Designing a minibinder against the Saccharophagus degradans ribosomal subunit interface protein

Target sequence: MIVSIAFRDSAEDAALRYTVAAECMSFARVNDTITRIEVAFRQSDIAPTQIAHCHIAIYLSNQTKVDCSAQHCSEEAAFYLAVEYALNKLFRLQTVKKRTRNGVKSLA

Starting binder sequence: SFEASLARLREGARADPSPEFRRMADLYVRMARRRARGEADEDDDEEEYIFFRLFFRIRRRWRHENPEHLPILDALV

Structure prediction before any mutation:
């Protein structure tokens, strides 16, 4: 599994990079078909205060891609909100596959 | 081993007596016992989802409040 982390419109934050990498490694335990995770941070210019944006892209071995984004007052908070969205999408994908497979067999 | 994981969970419960940690620990034990009996199935997905939501939330909190205890969580996954 490959993890890439980018700070596109903000200064590099080594402590946050370390935290993000550690949390992304735990995703391998959530789903062992994950091949790559991309995390990107951006600043938003929408408000008079600085708003952080985090985008997470998760690539599966079957070429499925899960994308999610979150905004918050800090990059760390935006990241963790995006993690919650990513978890939800990953488990919904797994549930849909199981229901579809079982539904086909059960529709007799 | 499962016994080592139970010891880790007891250690964690002493460090964090919150209902949130207790719920995560209960889910861990239920999932591990079901897997050991060979009864794990598709209905486990909801419990596993809730476990990981709690895991990441607790890990974030411990990172800020009790970072010396993080290895307890890391040993669970």
């Amino acid at each position: 599994m490959i993890v890439s982390i980018a700070f596109r419109d903000s200064a590099e934050d080594a402590a946050l990079r370390y935290t993000v990498a550690a949390e992304c490694m735990s995703f391998a335990r959530v789903n062992d078909t994950i091949t790559r995770i991309e995390v990107a941070f951006r600043q938003s210019d929408i408000a008079p205060t600085q708003i952080a944006h985090c985008h997470i892209a998760i690539y599966l071995s079957n070429q499925t891609k899960v994308d999610c984004s979150a905004q918050h007052c800090s990059e760390e908070a935006a990241f963790y909100l995006a993690v919650e969205y990513a978890l939800n999408k990953l488990f919904r994908l797994q549930t849909v596959k199981k229901r579809t497979r079982n539904g086909v067999k059960s529709l007799a | 081993s499962f016994e080592a994981s139970l010891a880790r969970l007891r250690e964690g419960a002493r460090a964090d007596p919150s209902p949130e940690f207790r719920r995560m620990a209960d889910l861990y034990v239920r999932m591990a016992r079901r897997r050991a009996r060979g009864e794990a199935d598709e209905d486990d997905d909801e419990e596993e989802y809730i476990f990981f939501r709690l895991f990441f939330r607790i890990r974030r909190r411990w990172r800020h409040e009790n970072p010396e205890h993080l290895p307890i969580l890391d040993a669970l996954v």

The target is the ribosomal subunit interface protein of Saccharophagus degradans, or possibly one domain of it. Its site is mostly helical, with hydrophobic residues such as Phe27, Val30, Val83, Leu87 and Phe91, the acids Glu23, Glu76 and Glu84, and the bases Arg29 and Lys98. The 77-residue starting binder meets it mainly through helix 3. All structures and binding outcomes here are computed, not measured.

Each candidate is made from the best design so far and compared with it. Substituted residues always belong to the binder, and the partners they touch belong to the target.

1. Problem: Arg8, in helix 1, has no steady contact with the target. With R8L, would you expect a stronger or weaker binder? Solution: Stronger, by prediction. Leu8 makes no steady contact either, so the interface does not explain the gain. R8L is carried forward.

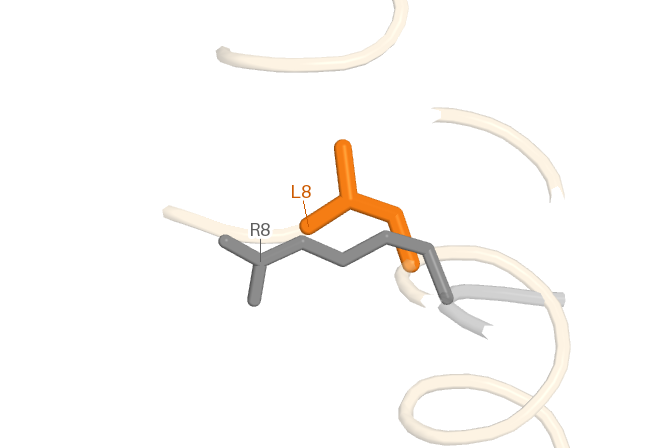
R8L is shown with the old side chain gray and the new one orange; target residues, blue elsewhere, are too distant to draw. Here and below, any dashes link polar atoms that lie close in one sampled model; the text counts only contacts that most of the models share.

2. Problem: Arg60, in helix 3, rests against target Tyr80. Is predicted binding diminished by R60H? Solution: No, it is enhanced. His60 touches Glu76 as well as Tyr80, and binder Arg53 gains contact with target Glu84. A compact ring may fit this spot better than a long, flexible chain. R60H is kept.

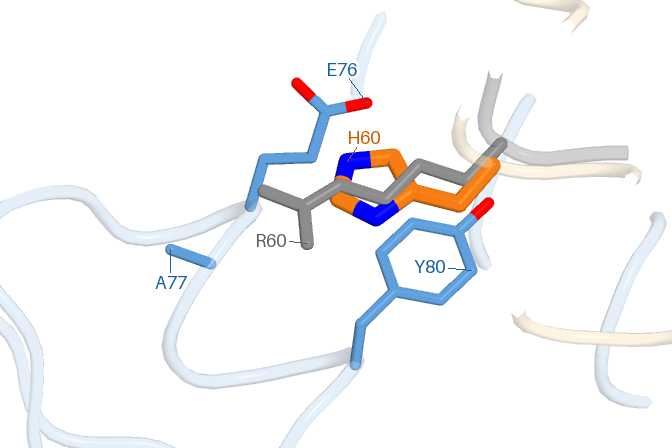
R60H is shown with target Glu76, Ala77 and Tyr80.

3. Problem: In helix 3, Asp45 touches target Phe91 and forms a salt bridge with Lys98, while Arg59 pairs with Glu23 and hydrogen-bonds to Ser26. Do D45V and R59K weaken binding? Solution: No, they are predicted to strengthen it. Val45 loses the salt bridge but still lies against Phe91 and Lys98, and Lys59 preserves both of arginine's links. Valine plausibly suits the aromatic ring and lysine's hydrocarbon stem, though this candidate cannot apportion the credit. Both substitutions are kept.

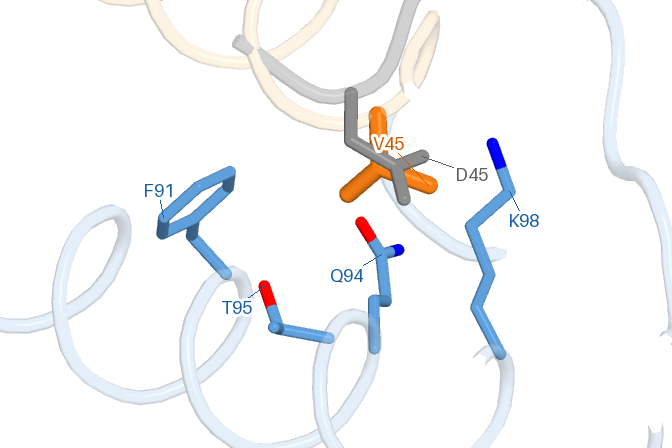
D45V is shown with target Phe91, Gln94, Thr95 and Lys98.

4. Problem: Ile50 and Ile58, in helix 3, make no steady target contact. Are I50E and I58H together a gain or a loss for binding? Solution: A predicted gain. Neither new residue engages the target, but binder Tyr49 leaves target Asn88, meets Val30 and Leu90, and hydrogen-bonds to Gln94. The benefit may be indirect, through the seating of the helix, and cannot be assigned to either substitution. Both join the best design so far.

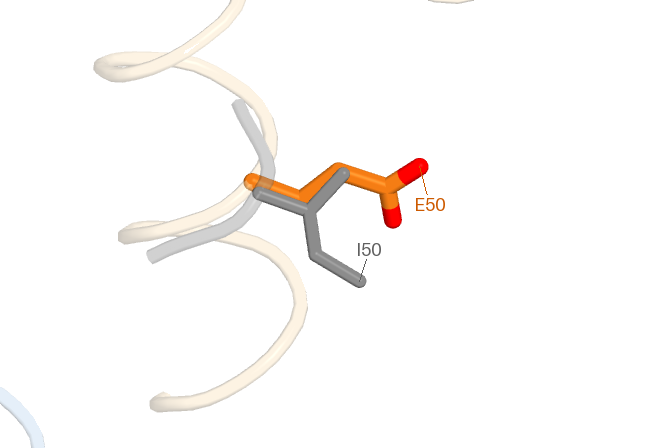
I50E is shown, with no target residue near enough to draw.

5. Problem: Phe52, in helix 3, lies against target Arg29, Val30 and Leu87. Judge F52V: does predicted binding drop? Solution: Yes, it drops sharply. Val52 retains Val30 and Leu87 but loses Arg29, and binder Tyr49 and Phe55 also lose contacts. Valine is probably too small to fill the ring's space. Phe52 stays.

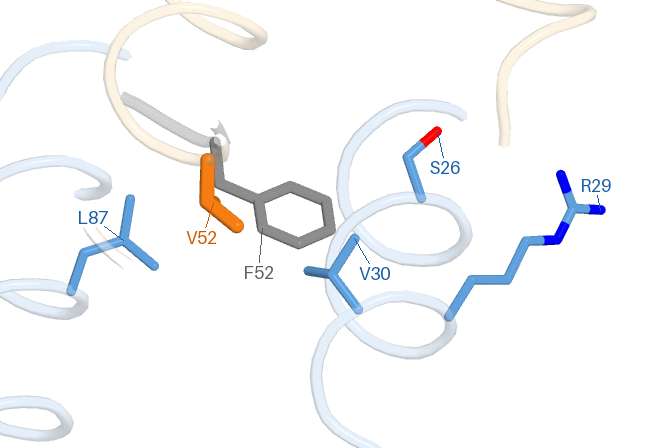
F52V is shown with target Ser26, Arg29, Val30 and Leu87.

6. Problem: His60 now touches target Glu76, Ala77 and Tyr80. What is the predicted effect of the reversal H60R on binding? Solution: Negative. Arg60 holds Ala77 and Tyr80 but loses Glu76, despite their opposite charges, and binder Tyr49 loses its hydrogen bond to target Gln94. As in candidate 2, fit seems to matter more here than charge. His60 stays.

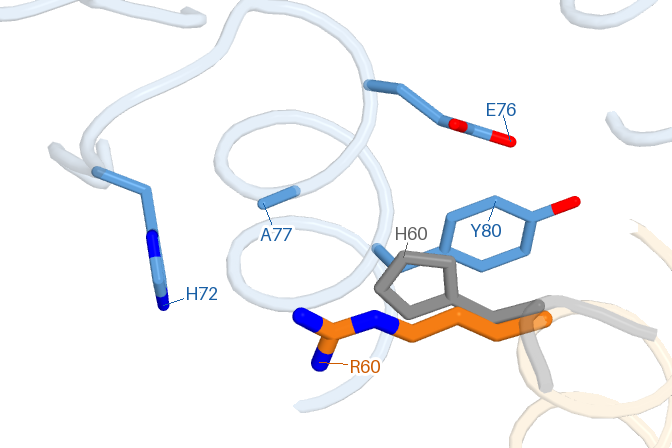
H60R is shown with target His72, Glu76, Ala77 and Tyr80.

7. Problem: In helix 3, Phe55 rests on target Ser26 and His64 hydrogen-bonds to Glu76. With F55Q and H64K, would you expect a stronger or weaker binder? Solution: Much weaker, as modelled. Gln55 has no steady partner, and Lys64 only grazes Glu76. Losing the ring's contact, the hydrogen bond or both could be responsible. Neither substitution is kept.

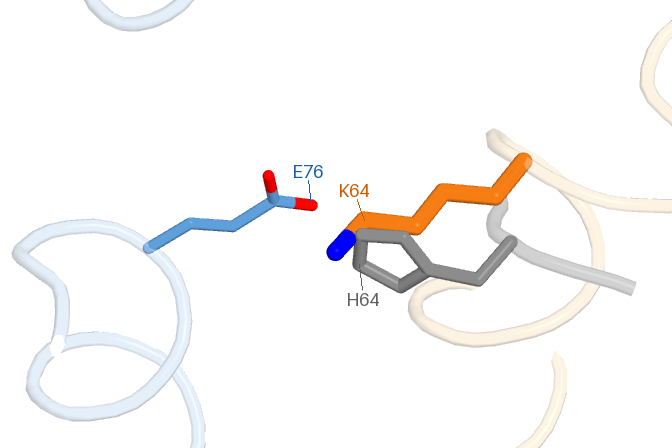
H64K is shown with target Glu76.

8. Problem: Phe52 covers target Arg29, Val30 and Leu87, and Phe55 meets Ser26. Is predicted binding diminished by F52T with F55V? Solution: Yes, greatly. Thr52 touches Phe27, Val30 and Leu87 but not Arg29, and Val55 has no lasting contact. Two small, branched side chains probably cover the site poorly. Candidate 5 suggests that shrinking position 52 could be enough, though its share is not isolated here. Both rings stay.

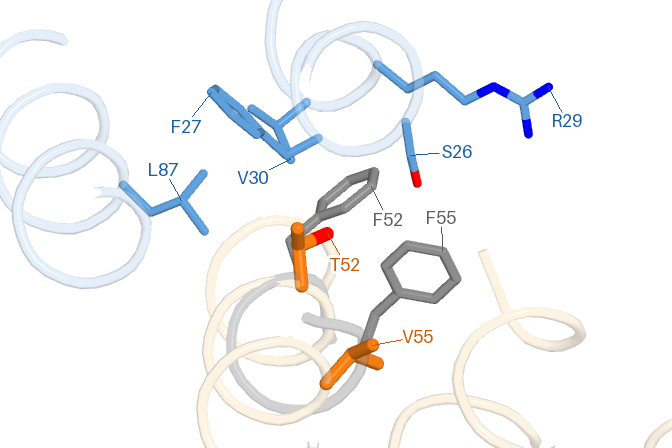
F52T and F55V are shown with target Ser26, Phe27, Arg29, Val30 and Leu87.

9. Problem: Val45 touches target Phe91, Gln94 and Lys98. Farther along helix 3, Arg63 touches Thr19, forms salt bridges with Glu23 and Glu76, and hydrogen-bonds to Tyr80. Do V45Y and R63H weaken binding? Solution: Yes, severely, in the prediction. Tyr45 keeps valine's partners and adds Thr95, whereas His63 merely brushes Thr19 and Glu76. The lost polar network is a likely cause, although tyrosine's bulk may contribute. The pair is discarded.

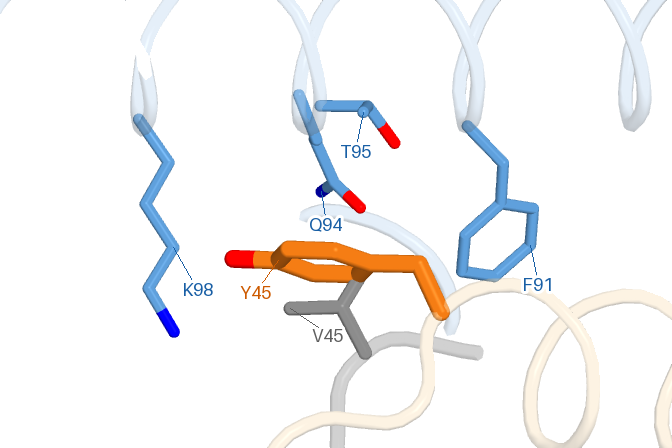
V45Y is shown with target Phe91, Gln94, Thr95 and Lys98.

10. Problem: In helix 3, Glu42 touches target Lys98 and makes a backbone hydrogen bond with it. Tyr49 sits among Val30, Leu87, Leu90 and Phe91 and hydrogen-bonds to Gln94. Are E42K and Y49D a gain or a loss for binding? Solution: A large predicted loss. The binder cannot be placed reliably, so its new contacts are unknown. A charged aspartate in a hydrophobic patch would be costly, and Lys42 might also repel target Lys98. Neither is kept.

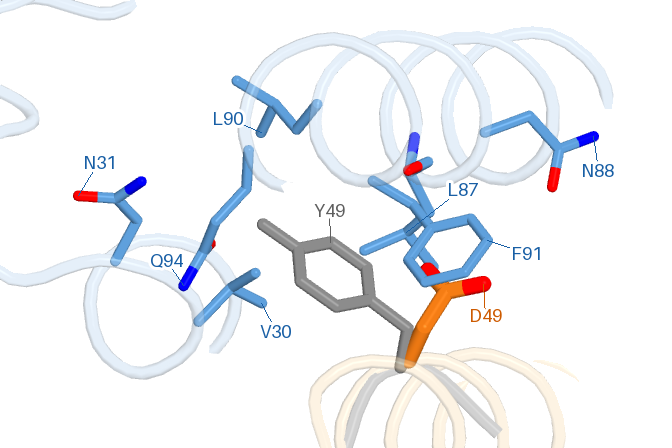
Y49D is laid onto the earlier design's pose, with target Val30, Leu87, Leu90, Phe91 and Gln94 among the residues drawn.

11. Problem: Arg53, in helix 3, leans on target Leu87, while Arg63 links Glu23, Glu76 and Tyr80. Judge R53K with R63Y: does predicted binding drop? Solution: Yes, steeply. The binder shifts on the target, Lys53 meets Glu84, and Tyr63 scarcely reaches Thr19 and Glu76. Tyrosine cannot replace arginine's salt bridges, which may explain the loss, but R53K is not cleared. Both arginines stay.

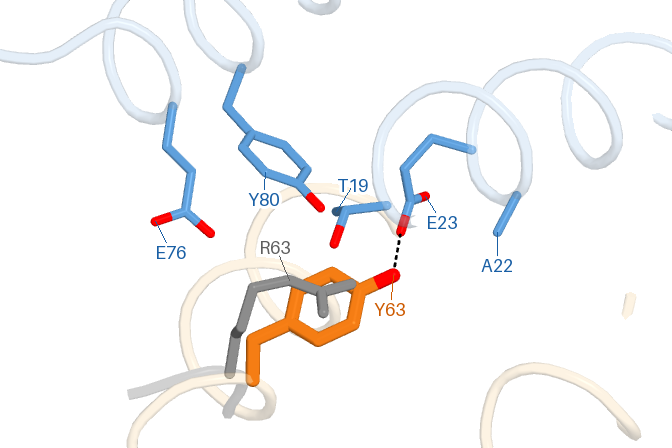
R63Y is shown with target Thr19, Ala22, Glu23, Glu76 and Tyr80.

12. Problem: Phe52 contacts target Arg29, Val30 and Leu87. What is the predicted effect of F52Y on binding? Solution: Neutral. Tyr52 keeps Val30 and Leu87 and loses Arg29. Valine lost that same contact and fared far worse, so aromatic bulk probably matters more than touching Arg29. The best design so far retains Phe52.

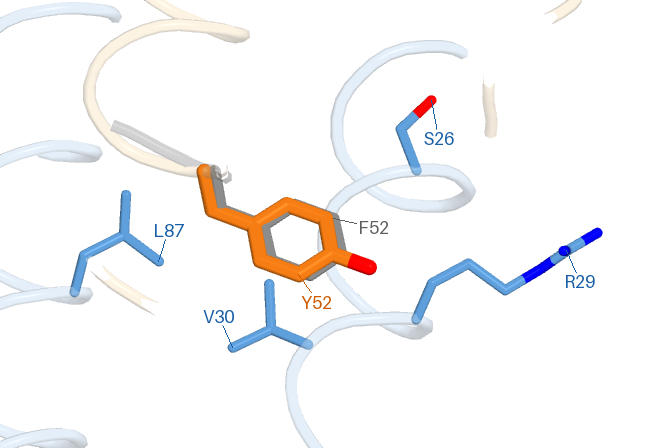
F52Y is shown with target Ser26, Arg29, Val30 and Leu87.

13. Problem: Phe52 lies on target Arg29, Val30 and Leu87, and Arg63 pairs with Glu23 and Glu76. With F52Y and R63Q, would you expect a stronger or weaker binder? Solution: Far weaker, by prediction. Tyr52 touches Val30, Leu87 and Phe91, while Gln63 hydrogen-bonds to Glu23 and Tyr80 without salt bridges. Since F52Y alone is neutral, R63Q is the likely cause, suggesting that hydrogen bonds cannot stand in for a positive charge between these acids. The pair is dropped.

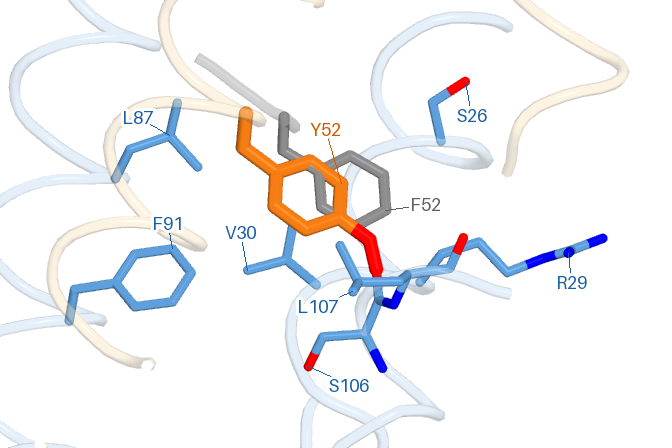
F52Y is shown with target residues including Arg29, Val30, Leu87 and Phe91.

14. Problem: Val45 sits against target Phe91, Gln94 and Lys98. Is predicted binding diminished by the reversal V45D? Solution: Yes, it is diminished. Asp45 restores the salt bridge to Lys98 but gives up Phe91 and Gln94. This isolates one substitution from candidate 3 and suggests that nonpolar contact is worth more here than the charge pair. Val45 stays.

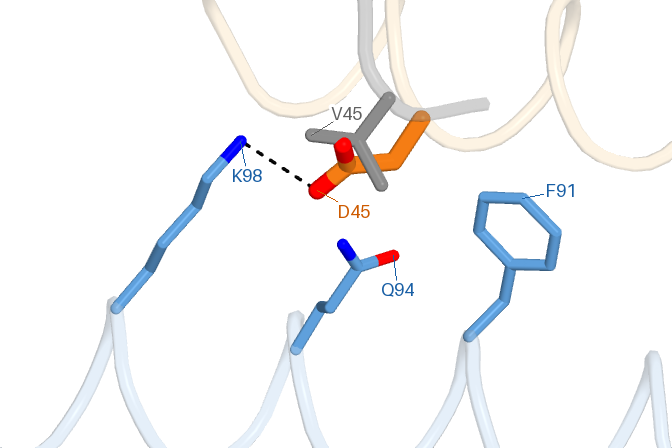
V45D is shown with target Phe91, Gln94 and Lys98.

15. Problem: Lys59 forms a salt bridge with target Glu23, and His60 touches Glu76, Ala77 and Tyr80. Do K59V and H60S weaken binding? Solution: Yes, predicted binding falls a long way. Each new residue touches only Tyr80. The lost salt bridge and the lost ring may both matter, and their effects cannot be separated. Neither substitution is kept.

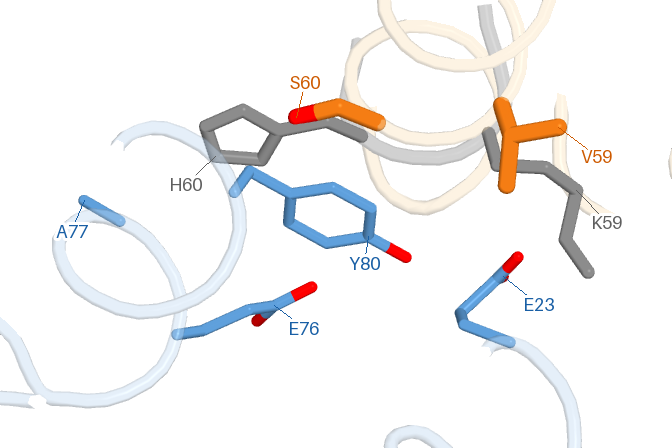
K59V and H60S are shown with target Glu23, Glu76, Ala77 and Tyr80.

16. Problem: Asp43, in helix 3, only skims target Lys98. Is D43S a gain or a loss for binding? Solution: Neither, as the prediction is about the same. Ser43 makes no steady contact, so the aspartate presumably contributes little to the interface. The best design so far is unchanged.

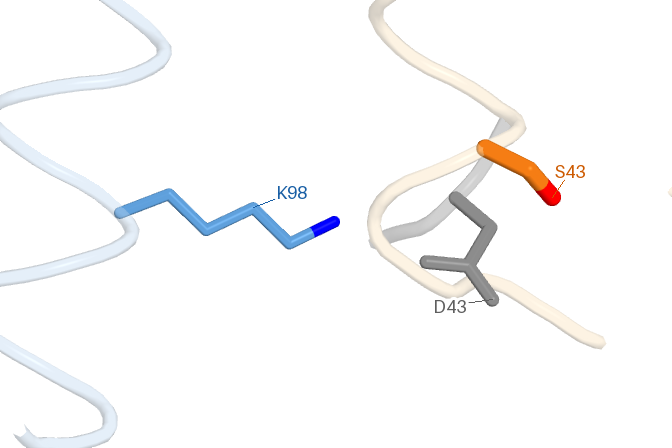
D43S is shown with target Lys98.

17. Problem: Glu46, in helix 3, rests against target Phe91. Judge E46A: does predicted binding drop? Solution: No, it holds about steady. Ala46 still touches Phe91, suggesting that atoms near the backbone supply this contact and the acid group is dispensable. With no clear gain, E46A is not adopted.

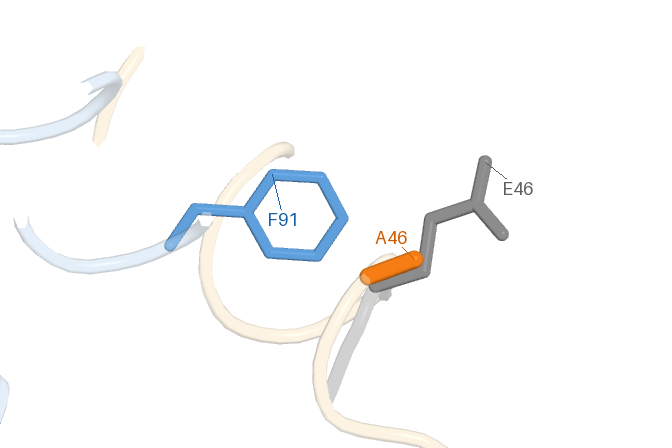
E46A is shown with target Phe91.

18. Problem: Tyr49 and Phe52 share target Val30 and Leu87, and between them also reach Arg29, Leu90, Phe91 and Gln94. What is the predicted effect of Y49M with F52Q on binding? Solution: Strongly negative. No dependable bound arrangement emerges, so there are no contacts to compare. Removing both rings probably undermines the hydrophobic centre of the interface, though methionine's own effect is unknown. The pair is set aside.

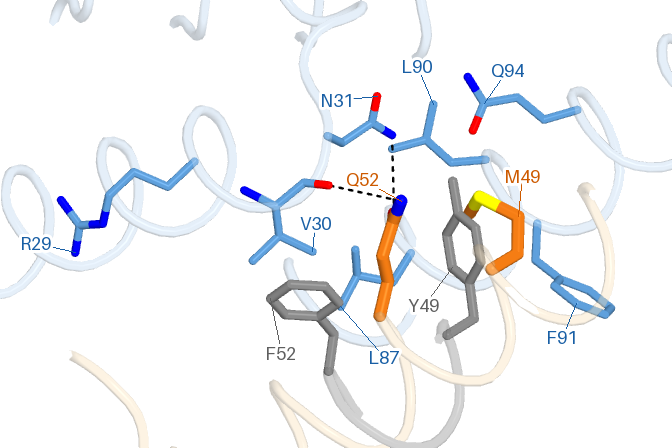
Y49M and F52Q are shown with target residues including Arg29, Val30, Leu87, Leu90 and Phe91.

19. Problem: Phe56, in helix 3, nestles among target Glu23, Ser26, Phe27 and Val83, while Lys59 pairs with Glu23. With F56T and K59Y, would you expect a stronger or weaker binder? Solution: Much weaker, as computed. The binder's placement is too uncertain to read contacts. Threonine may leave the ring's space unfilled, and tyrosine cannot form the salt bridge, so either could be responsible. Neither is kept.

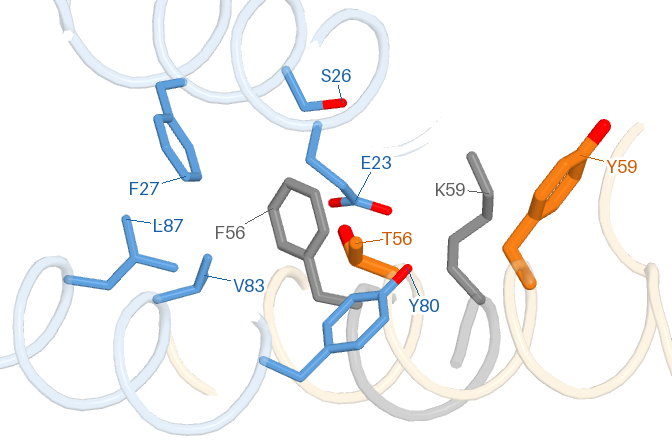
F56T and K59Y are shown with target Glu23, Ser26, Phe27, Tyr80, Val83 and Leu87.

The best design overall is candidate 4, carrying R8L, D45V, I50E, I58H, R59K and R60H. It is predicted to bind far better than the starting design, and its interface is modelled with confidence.

Final binder sequence: SFEASLALLREGARADPSPEFRRMADLYVRMARRRARGEADEDDVEEEYEFFRLFFRHKHRWRHENPEHLPILDALV

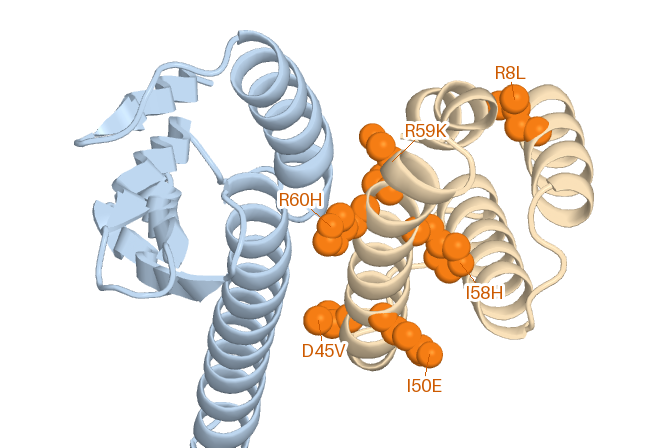
The final complex is shown with the target pale blue, the binder pale orange, and side chains that differ from the start as orange spheres.

The predictions favor a binder helix with an aromatic centre: Tyr49, Phe52 and Phe56, covering target Phe27, Val30, Val83, Leu87, Leu90 and Phe91. The evidence is clearest at binder position 52, which accepts phenylalanine or tyrosine but fares badly with valine. Support for the rings at 49, 55 and 56 comes only from paired substitutions. At binder position 45, valine is preferred to aspartate, even at the cost of a salt bridge.

Toward target Glu23, Glu76 and Tyr80, the predictions favor histidine over arginine at binder position 60, arginine at 63, and probably a positive residue at 59 and histidine at 64. Binder positions 43 and 46 tolerate smaller side chains, while Leu8 and the Glu50 and His58 pair help without steady target contact. The changes to avoid are shrinking the central rings, placing charge against the hydrophobic patch, and removing the salt bridges to target Glu23 and Glu76.